# Fitting an antibody to a bacterial thiamine-binding protein domain

How can an antibody grip a surface that mixes opposite charges, small hydrophobic patches and exposed backbone? This site on a bacterial thiamine-binding protein domain-containing protein presents all three, across helices, strands and loops.

Target sequence: MSAVLDFSIFPLDKGVSLSAYVARAIRIVKESGLPYVFSPMSTSVEGEWDEVLALVTRCKDELAKDCDRIHVAIRVDWRDGPGGRLSAKVKSVEEKL

Starting antibody Fv: VH: QVQLVQSGAEVKKPGSSVKVSCKASGGRFFSPNTSWVRQAPGQGLEWMGWISLIVGKINYAQKFQGRVIITADESSNTAYMELNSLKSEDTAVYYCAKRRVDDDDDDDVVGFVGGLIWGQGTMVTVSS VL: DIVLTQTPLSLPVSLGDQASISCRSSQSHLDEFGELSLHWYLQKPGQSPKLLIYKVSDRDSGVPDRFSGSGSGTDFTLKISRVEAEDLGVYFCSQYVDRYRITFGAGTKLELK

Predicted starting complex, target first:
Amino acid sequence: MSAVLDFSIFPLDKGVSLSAYVARAIRIVKESGLPYVFSPMSTSVEGEWDEVLALVTRCKDELAKDCDRIHVAIRVDWRDGPGGRLSAKVKSVEEKL
Amino acid sequence: QVQLVQSGAEVKKPGSSVKVSCKASGGRFFSPNTSWVRQAPGQGLEWMGWISLIVGKINYAQKFQGRVIITADESSNTAYMELNSLKSEDTAVYYCAKRRVDDDDDDDVVGFVGGLIWGQGTMVTVSS
Amino acid sequence: DIVLTQTPLSLPVSLGDQASISCRSSQSHLDEFGELSLHWYLQKPGQSPKLLIYKVSDRDSGVPDRFSGSGSGTDFTLKISRVEAEDLGVYFCSQYVDRYRITFGAGTKLELK
Repeated sequence: MSAVLDFSIFPLDKGVSLSAYVARAIRIVKESGLPYVFSPMSTSVEGEWDEVLALVTRCKDELAKDCDRIHVAIRVDWRDGPGGRLSAKVKSVEEKL
Repeated sequence: QVQLVQSGAEVKKPGSSVKVSCKASGGRFFSPNTSWVRQAPGQGLEWMGWISLIVGKINYAQKFQGRVIITADESSNTAYMELNSLKSEDTAVYYCAKRRVDDDDDDDVVGFVGGLIWGQGTMVTVSS
Repeated sequence: DIVLTQTPLSLPVSLGDQASISCRSSQSHLDEFGELSLHWYLQKPGQSPKLLIYKVSDRDSGVPDRFSGSGSGTDFTLKISRVEAEDLGVYFCSQYVDRYRITFGAGTKLELK
């Protein structure tokens, strides 16, 4: 079973300079060891349903240490079947270019 | 680069327990994701289990289910493996290992790249 | 369960020989990245295993080009074009069964005749 979760996270109480806060969240994504793609607008992660949701929760908890209001947008595609879908989705589009 | 440093060699009696520690240090990447593998003298490598605190998962090899306890402490960057009810056939070198993380900027998908970084090993001898 | 079968278990060589080690997997399996997760390690006496080849054919940093990996499906091969004294030891293949579980081959001891 496989979930591909795409999310964006940033504080709403810190003005326009957000890259340091986003970097703290992405550090946690990297440390999870789950396959991920970091993009300008969002981050995609693949794992089991519970794993990807726990990861986003940890990212929010990290920012909550010093942020009073946090925006999180989440989109999940779940499928019964094998993993490796994150890389396969990118490769399928690239092959059709 | 991350280094894994394990606790020292131990000599144990049958029926007792052992707890081996594995501290991650060095490099910029820390992960409490740790596998445990043992190797009896002159034998192959045997996977025992795995833990990740970030995703809240623990998995044990069926052979060790009920005898092994794997834990981790995020604040000290240390993982632990405890093996209970020791027998003479548990005499082995016990390794901690973690999957390598490659953050090559050119890859479309980043994460565990494959292969393991290994600790130096901990000799556990079980003799009466 | 996935079982890795290595052959031979012992490989006596002279320095300068070519060497070939086989690893056969009981099942074809792709990891969560969609890659064959077949890896090769060398364990020298008294040392922990060290990675040589990952994802079937990719050499780890600092591994000499006399080492090459190949294979597909269930059949994989590690070749050493000219054996040097530093190459002696036990070679293991490994594969992830899933994200959590790892299986190892029994090992191949590369030793002098």

Every structure and binding effect here comes from computer prediction, and none from measurement. H: and L: mark the antibody's heavy and light chains, each numbered sequentially; unprefixed residues are the target's. Each trial modifies the reference, the best design so far.

## H:V55K/L:R99N

What happens when H:V55 in CDR-H2 and L:R99 in CDR-L3, both touching L34 and E51, are replaced?

Predicted binding is far weaker, and no reliable binding mode emerges. Losing valine's hydrophobic contact or arginine's salt bridge to E51 could be responsible.

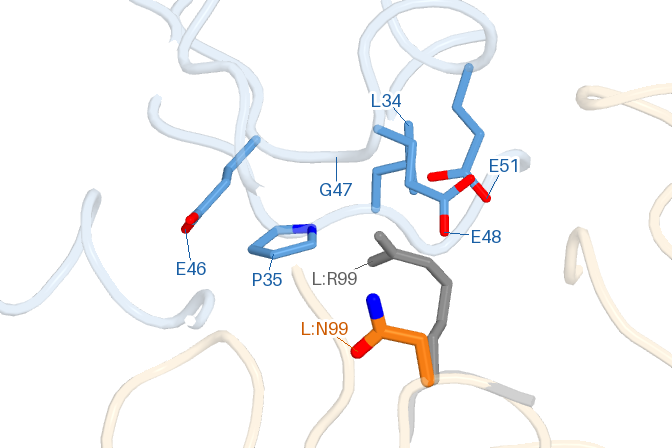
L:R99N overlaid near L34, E48 and E51, with the old side chain gray, the new one orange and target residues blue. The close-ups each come from a single predicted structure, whose polar contacts are dashed; only those that persist from model to model count as bonds in the text.

## H:F30L/H:D103P

H:F30 in CDR-H1 only grazes E31, and H:D103 in CDR-H3 has no lasting contact. Does replacing them matter?

The pair is predicted to be harmless, and the reference stays. Leucine still grazes E31 and proline stays clear, so little seems at stake in this pose.

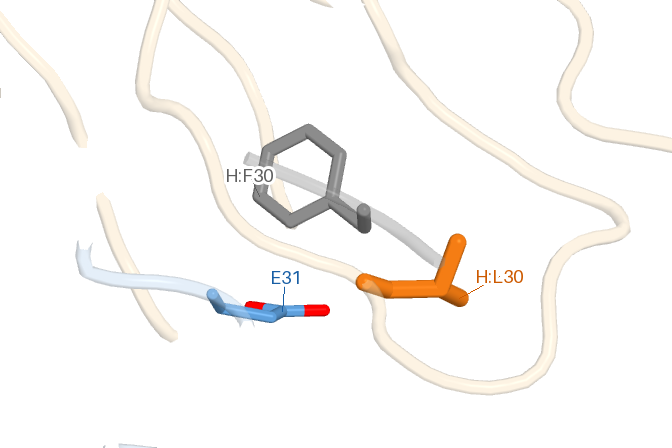
H:F30L beside E31.

## H:V101Q/L:E32R

Can H:V101, lying against K30, and CDR-L1's L:E32, touching P35 and bonding backbone to backbone with G84, take longer side chains?

The change is computed to be unfavorable. The model finds no convincing pose, leaving the cause unclear.

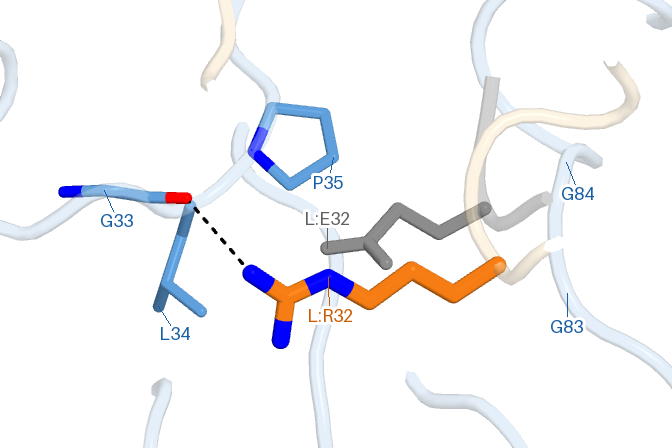
L:E32R near P35 and G84.

## H:F29H/H:G56R

H:F29 rests on K30, while H:G56 has no regular partner. What do histidine and arginine do here?

This variant is expected to be a stronger binder and becomes the reference. Histidine lets go of K30, arginine reaches A54, and H:D108 leaves the like-charged E94. The added contact or reduced repulsion may help.

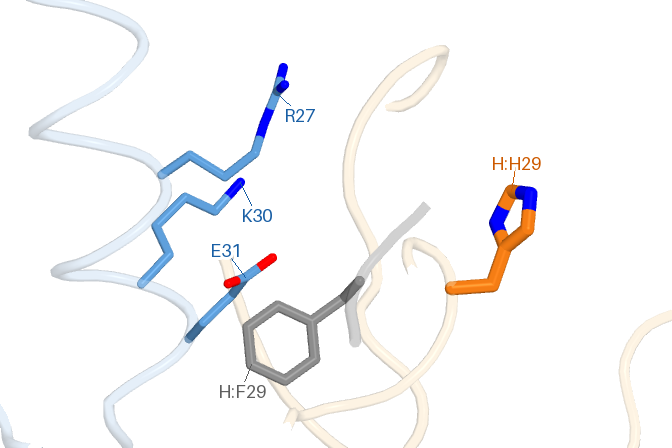
H:F29H near R27, K30 and E31.

## L:F33I/L:R99I

What if isoleucine replaces both L:F33, lying on L34, P35 and Y36, and L:R99, salt-bridged to E51?

Predicted binding is weaker. The antibody docks differently, with L:I33 on A88 and L:I99 against M1, S2, G47 and P82. The ring and the charge may have helped set its orientation.

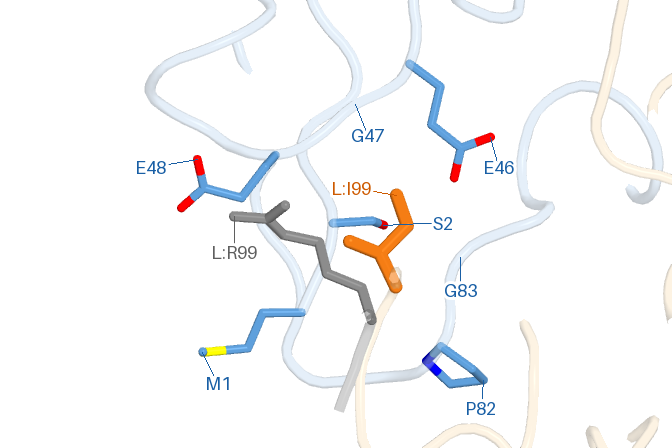
L:R99I near M1, S2, G47 and P82, with the old binder overlaid on the new pose.

## H:I54V/H:K57A

In CDR-H2, H:I54 contacts E31 and S32, and H:K57 pairs with E48 and touches E51. Can both be shortened?

Doing so is predicted to impair binding severely, with no dependable pose. The loop probably needs the packing, the positive charge or both.

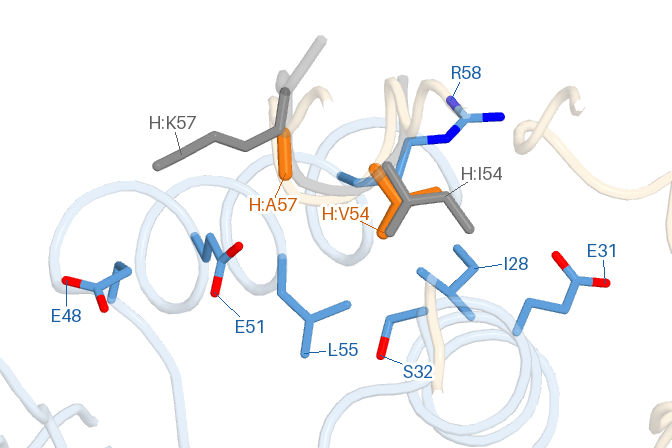
H:I54V/H:K57A near E31, S32, E48 and E51.

## H:G111F/L:R99W

How do aromatic rings fare in place of H:G111, which brushes K30 and Y36, and L:R99, which meets L34 and E51?

They are computed to be highly unfavorable, and no credible complex forms. Crowding is possible, and this is another setback that removes L:R99's charge.

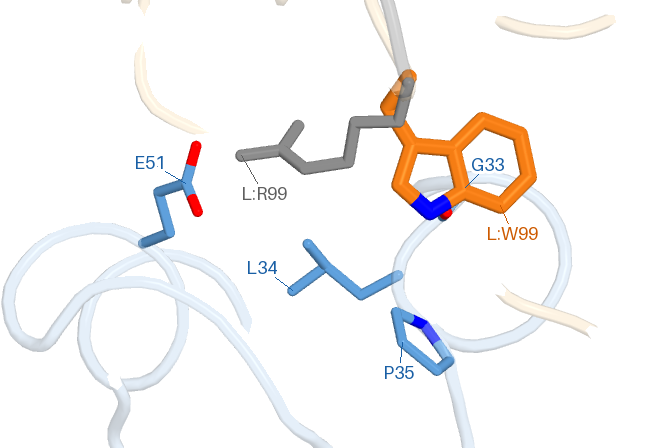
L:R99W overlaid near L34 and E51.

## H:D102E/L:E32I

H:D102 has no stable contact, and L:E32 now just skims G33 and P35. What follows from changing them?

A weaker binder is expected. H:E102 remains unengaged and L:I32 settles on P35, so the contacts do not explain the decline.

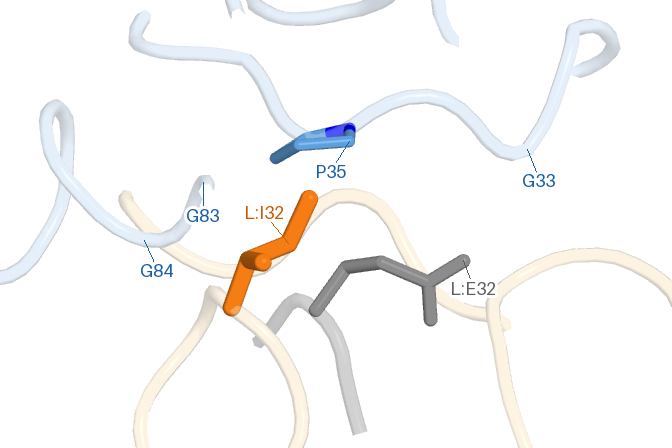
L:E32I near G33 and P35.

## H:S52N/H:V110G

Neither H:S52 in CDR-H2 nor H:V110 in CDR-H3 holds the target steadily in the reference. What do asparagine and glycine bring?

They are predicted to improve binding and are carried forward. H:N52 hydrogen-bonds to the backbone of S32, while H:G110 and H:D108 pair their backbones with Y36 and F38. Glycine may let the loop lie closer along this strand.

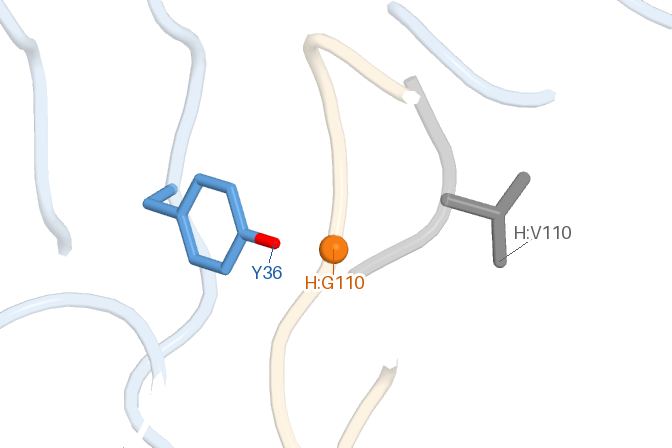
H:V110G beside Y36, with the old binder overlaid on the new pose.

## H:D102S/L:Y100T

H:D102 now lightly touches K30 and Y36, and L:Y100 in CDR-L3 hydrogen-bonds to E51. Do these contacts count?

Predicted binding is essentially unchanged, so the reference stands. Neither replacement engages the target, suggesting that the tyrosine's bond is dispensable.

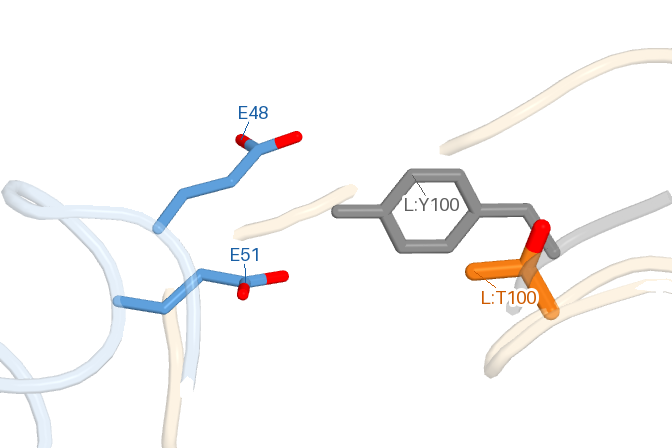
L:Y100T near E48 and E51.

## H:S31V/H:D104P

What about replacing H:S31, hydrogen-bonded to E31, and H:D104, at the fringe of K30?

The substitutions are computed to be neutral and are not kept. Both contacts vanish, perhaps cheaply because water can satisfy such polar groups.

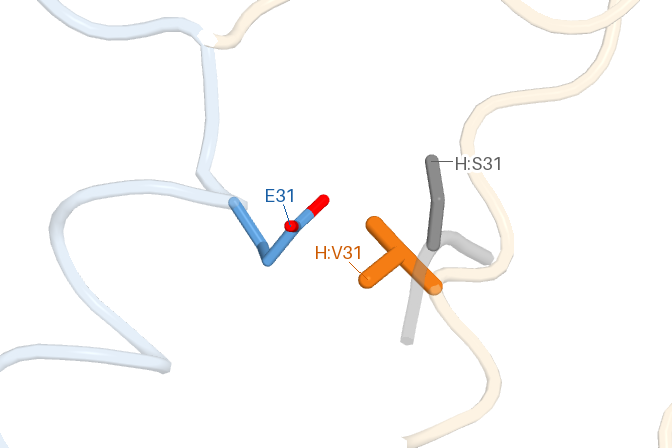
H:S31V beside E31.

## H:G110V/L:E32L

With H:G110 bonded to Y36's backbone and L:E32 resting on P35, what does added hydrophobic bulk do?

It is predicted to be harmful. Leucine keeps the P35 contact, but the backbone bonds to Y36 and F38 disappear. Valine bonded to Y36 in the starting design, yet it seems to hinder this fuller strand pairing.

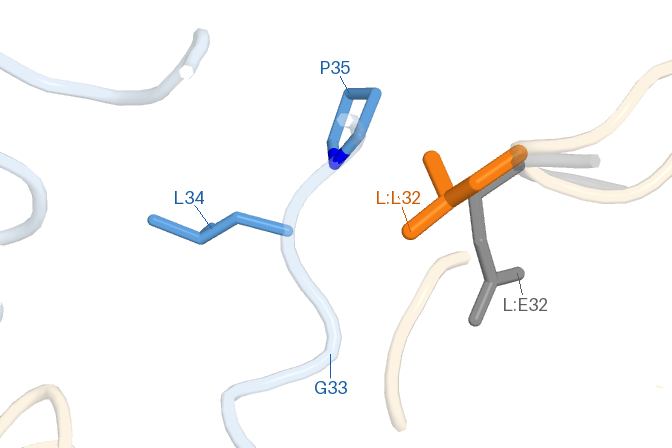
L:E32L near G33, L34 and P35, with the old binder overlaid on the new pose.

## H:V109R/L:Y100S

H:V109 in CDR-H3 touches V37 and V90, and L:Y100 bonds to E51. How do arginine and serine compare?

Predicted binding is stronger, making this the reference. H:R109 retains V37, and L:S100 has no steady contact. Elsewhere, H:F30 settles against R27 and E31, and H:R99 bonds to K30's backbone, so the gain may come from a wider adjustment of the fit.

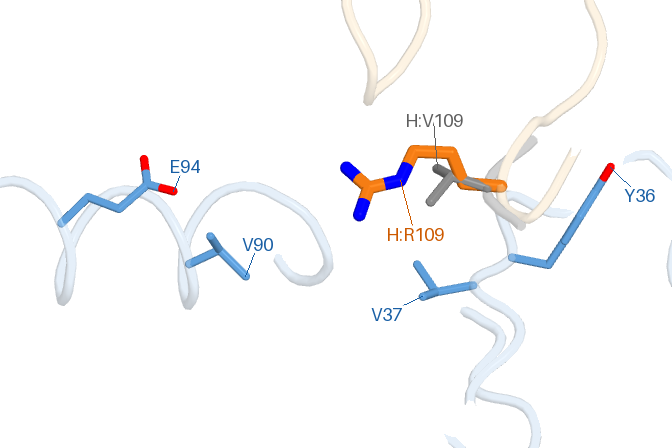
H:V109R near Y36, V37, V90 and E94.

## H:D102S/H:D108T

Can CDR-H3 spare the charges of H:D102, which grazes R27 and K30, and H:D108, whose backbone pairs with F38?

The variant is expected to be a weaker binder. Threonine preserves the F38 bond, but H:F30 loses R27 and H:R99 loses K30. H:D102S was tolerated earlier, which tentatively implicates H:D108T or the combined loss of charge.

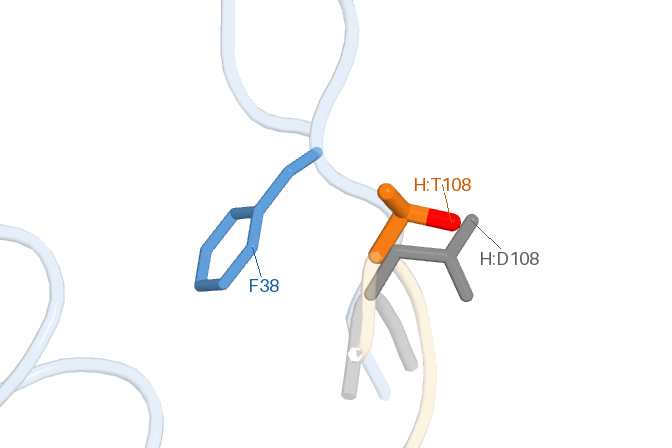
H:D108T beside F38.

## H:R99K/L:E32R

H:R99 in CDR-H3 bonds to K30's backbone. L:E32, though near the like-charged E46, now bonds to the backbone of R85, L86 and S87. What happens when both change?

The result is computed to be strongly unfavorable. Lysine loses K30, and L:R32 shifts to P35 and Y36. Glutamate probably suits this helix end because it accepts hydrogen bonds from backbone NH groups, which arginine's side chain cannot.

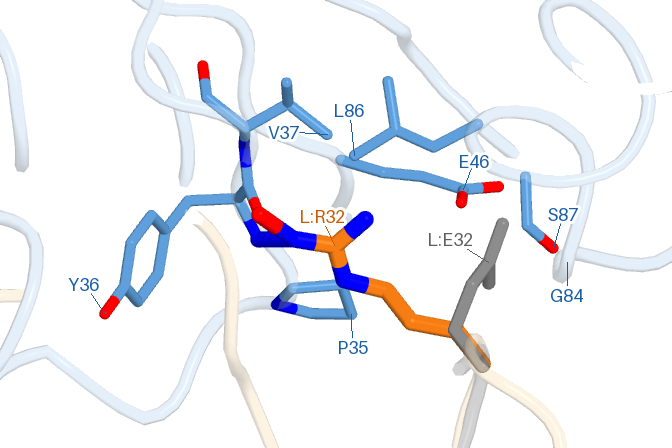
L:E32R near P35, Y36, E46, L86 and S87.

## H:F30Y/H:R56Y

H:F30 now nestles among R24, R27, I28, E31 and E62, while H:R56 lies on A54. Does tyrosine suit these positions?

Predicted binding is much weaker. H:Y30 loses its hold and H:Y56 only brushes R58. The niche may lack room for a hydroxyl, although losing H:R56 could matter too.

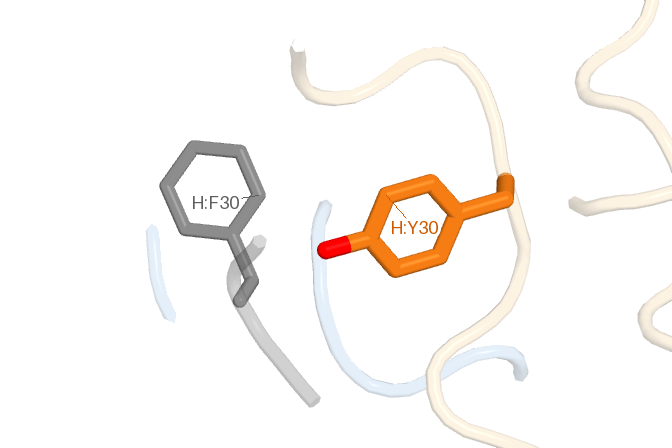
H:F30Y, with the old binder overlaid on the new pose and no target residue close enough to draw.

## H:G110T/L:F33L

What comes of enlarging H:G110, paired with Y36, while shrinking L:F33, which covers P35, V37, L86 and S87?

This is predicted to impair binding. Threonine touches Y36, but both strand bonds are lost, as with H:G110V. Leucine reaches only P35, apparently too small to span the patch.

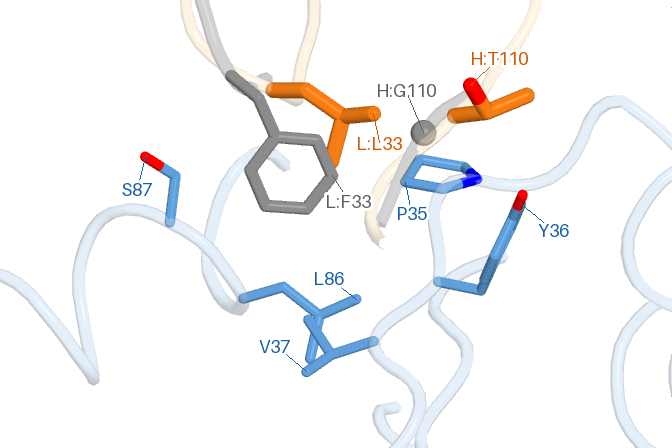
L:F33L/H:G110T near P35, Y36, V37, L86 and S87.

## H:N52D/H:D103E

H:N52 bonds to S32's backbone, and H:D103 now forms a salt bridge with R27. How do close chemical relatives perform?

A far weaker binder is expected. Both interactions disappear. Aspartate lacks the amide's ability to donate a hydrogen bond, and the longer glutamate may misplace its charge.

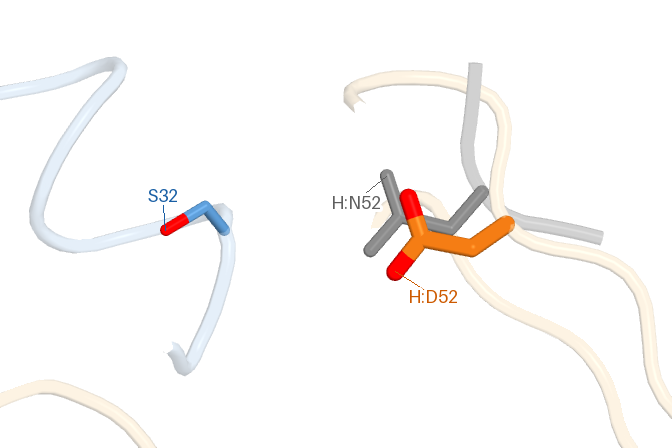
H:N52D beside S32.

## What does this target want from a binder?

The best design combines H:F29H/H:G56R, H:S52N/H:V110G and H:V109R/L:Y100S. It has a confidently modelled interface and is expected to bind much more strongly than the start.

Final sequence: VH: QVQLVQSGAEVKKPGSSVKVSCKASGGRHFSPNTSWVRQAPGQGLEWMGWINLIVRKINYAQKFQGRVIITADESSNTAYMELNSLKSEDTAVYYCAKRRVDDDDDDDRGGFVGGLIWGQGTMVTVSS VL: DIVLTQTPLSLPVSLGDQASISCRSSQSHLDEFGELSLHWYLQKPGQSPKLLIYKVSDRDSGVPDRFSGSGSGTDFTLKISRVEAEDLGVYFCSQYVDRSRITFGAGTKLELK

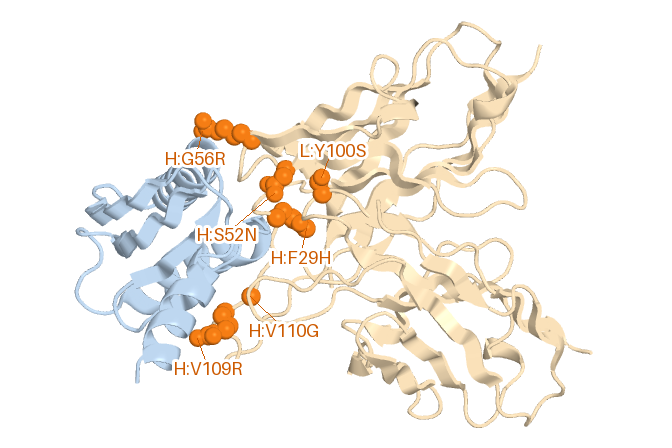
The final complex, with the target pale blue, the binder pale orange and side chains that differ from the start as orange spheres.

Substitutions came in pairs, so individual roles remain inferences. The predictions favor positive charges at H:K57 and L:R99 facing E48 and E51, alongside hydrophobic packing by H:I54 and H:V55. They favor phenylalanine at H:F30 against the helix bearing R27 and I28, and at L:F33 across P35, V37 and L86.

Exposed target backbone appears equally important. The favored partners are donors at H:N52 and H:R99, a carboxylate at L:E32, and H:G110 with H:D108 running along Y36 and F38. H:D103 adds a salt bridge to R27, while the hydrogen bonds of H:S31 and L:Y100 look expendable.

The predictions argue against branched side chains at H:G110, removing the positive charges opposite the acidic patch, and trading L:E32 for a basic or hydrophobic residue. Even conservative substitutions look risky once a side chain has a close-fitting partner.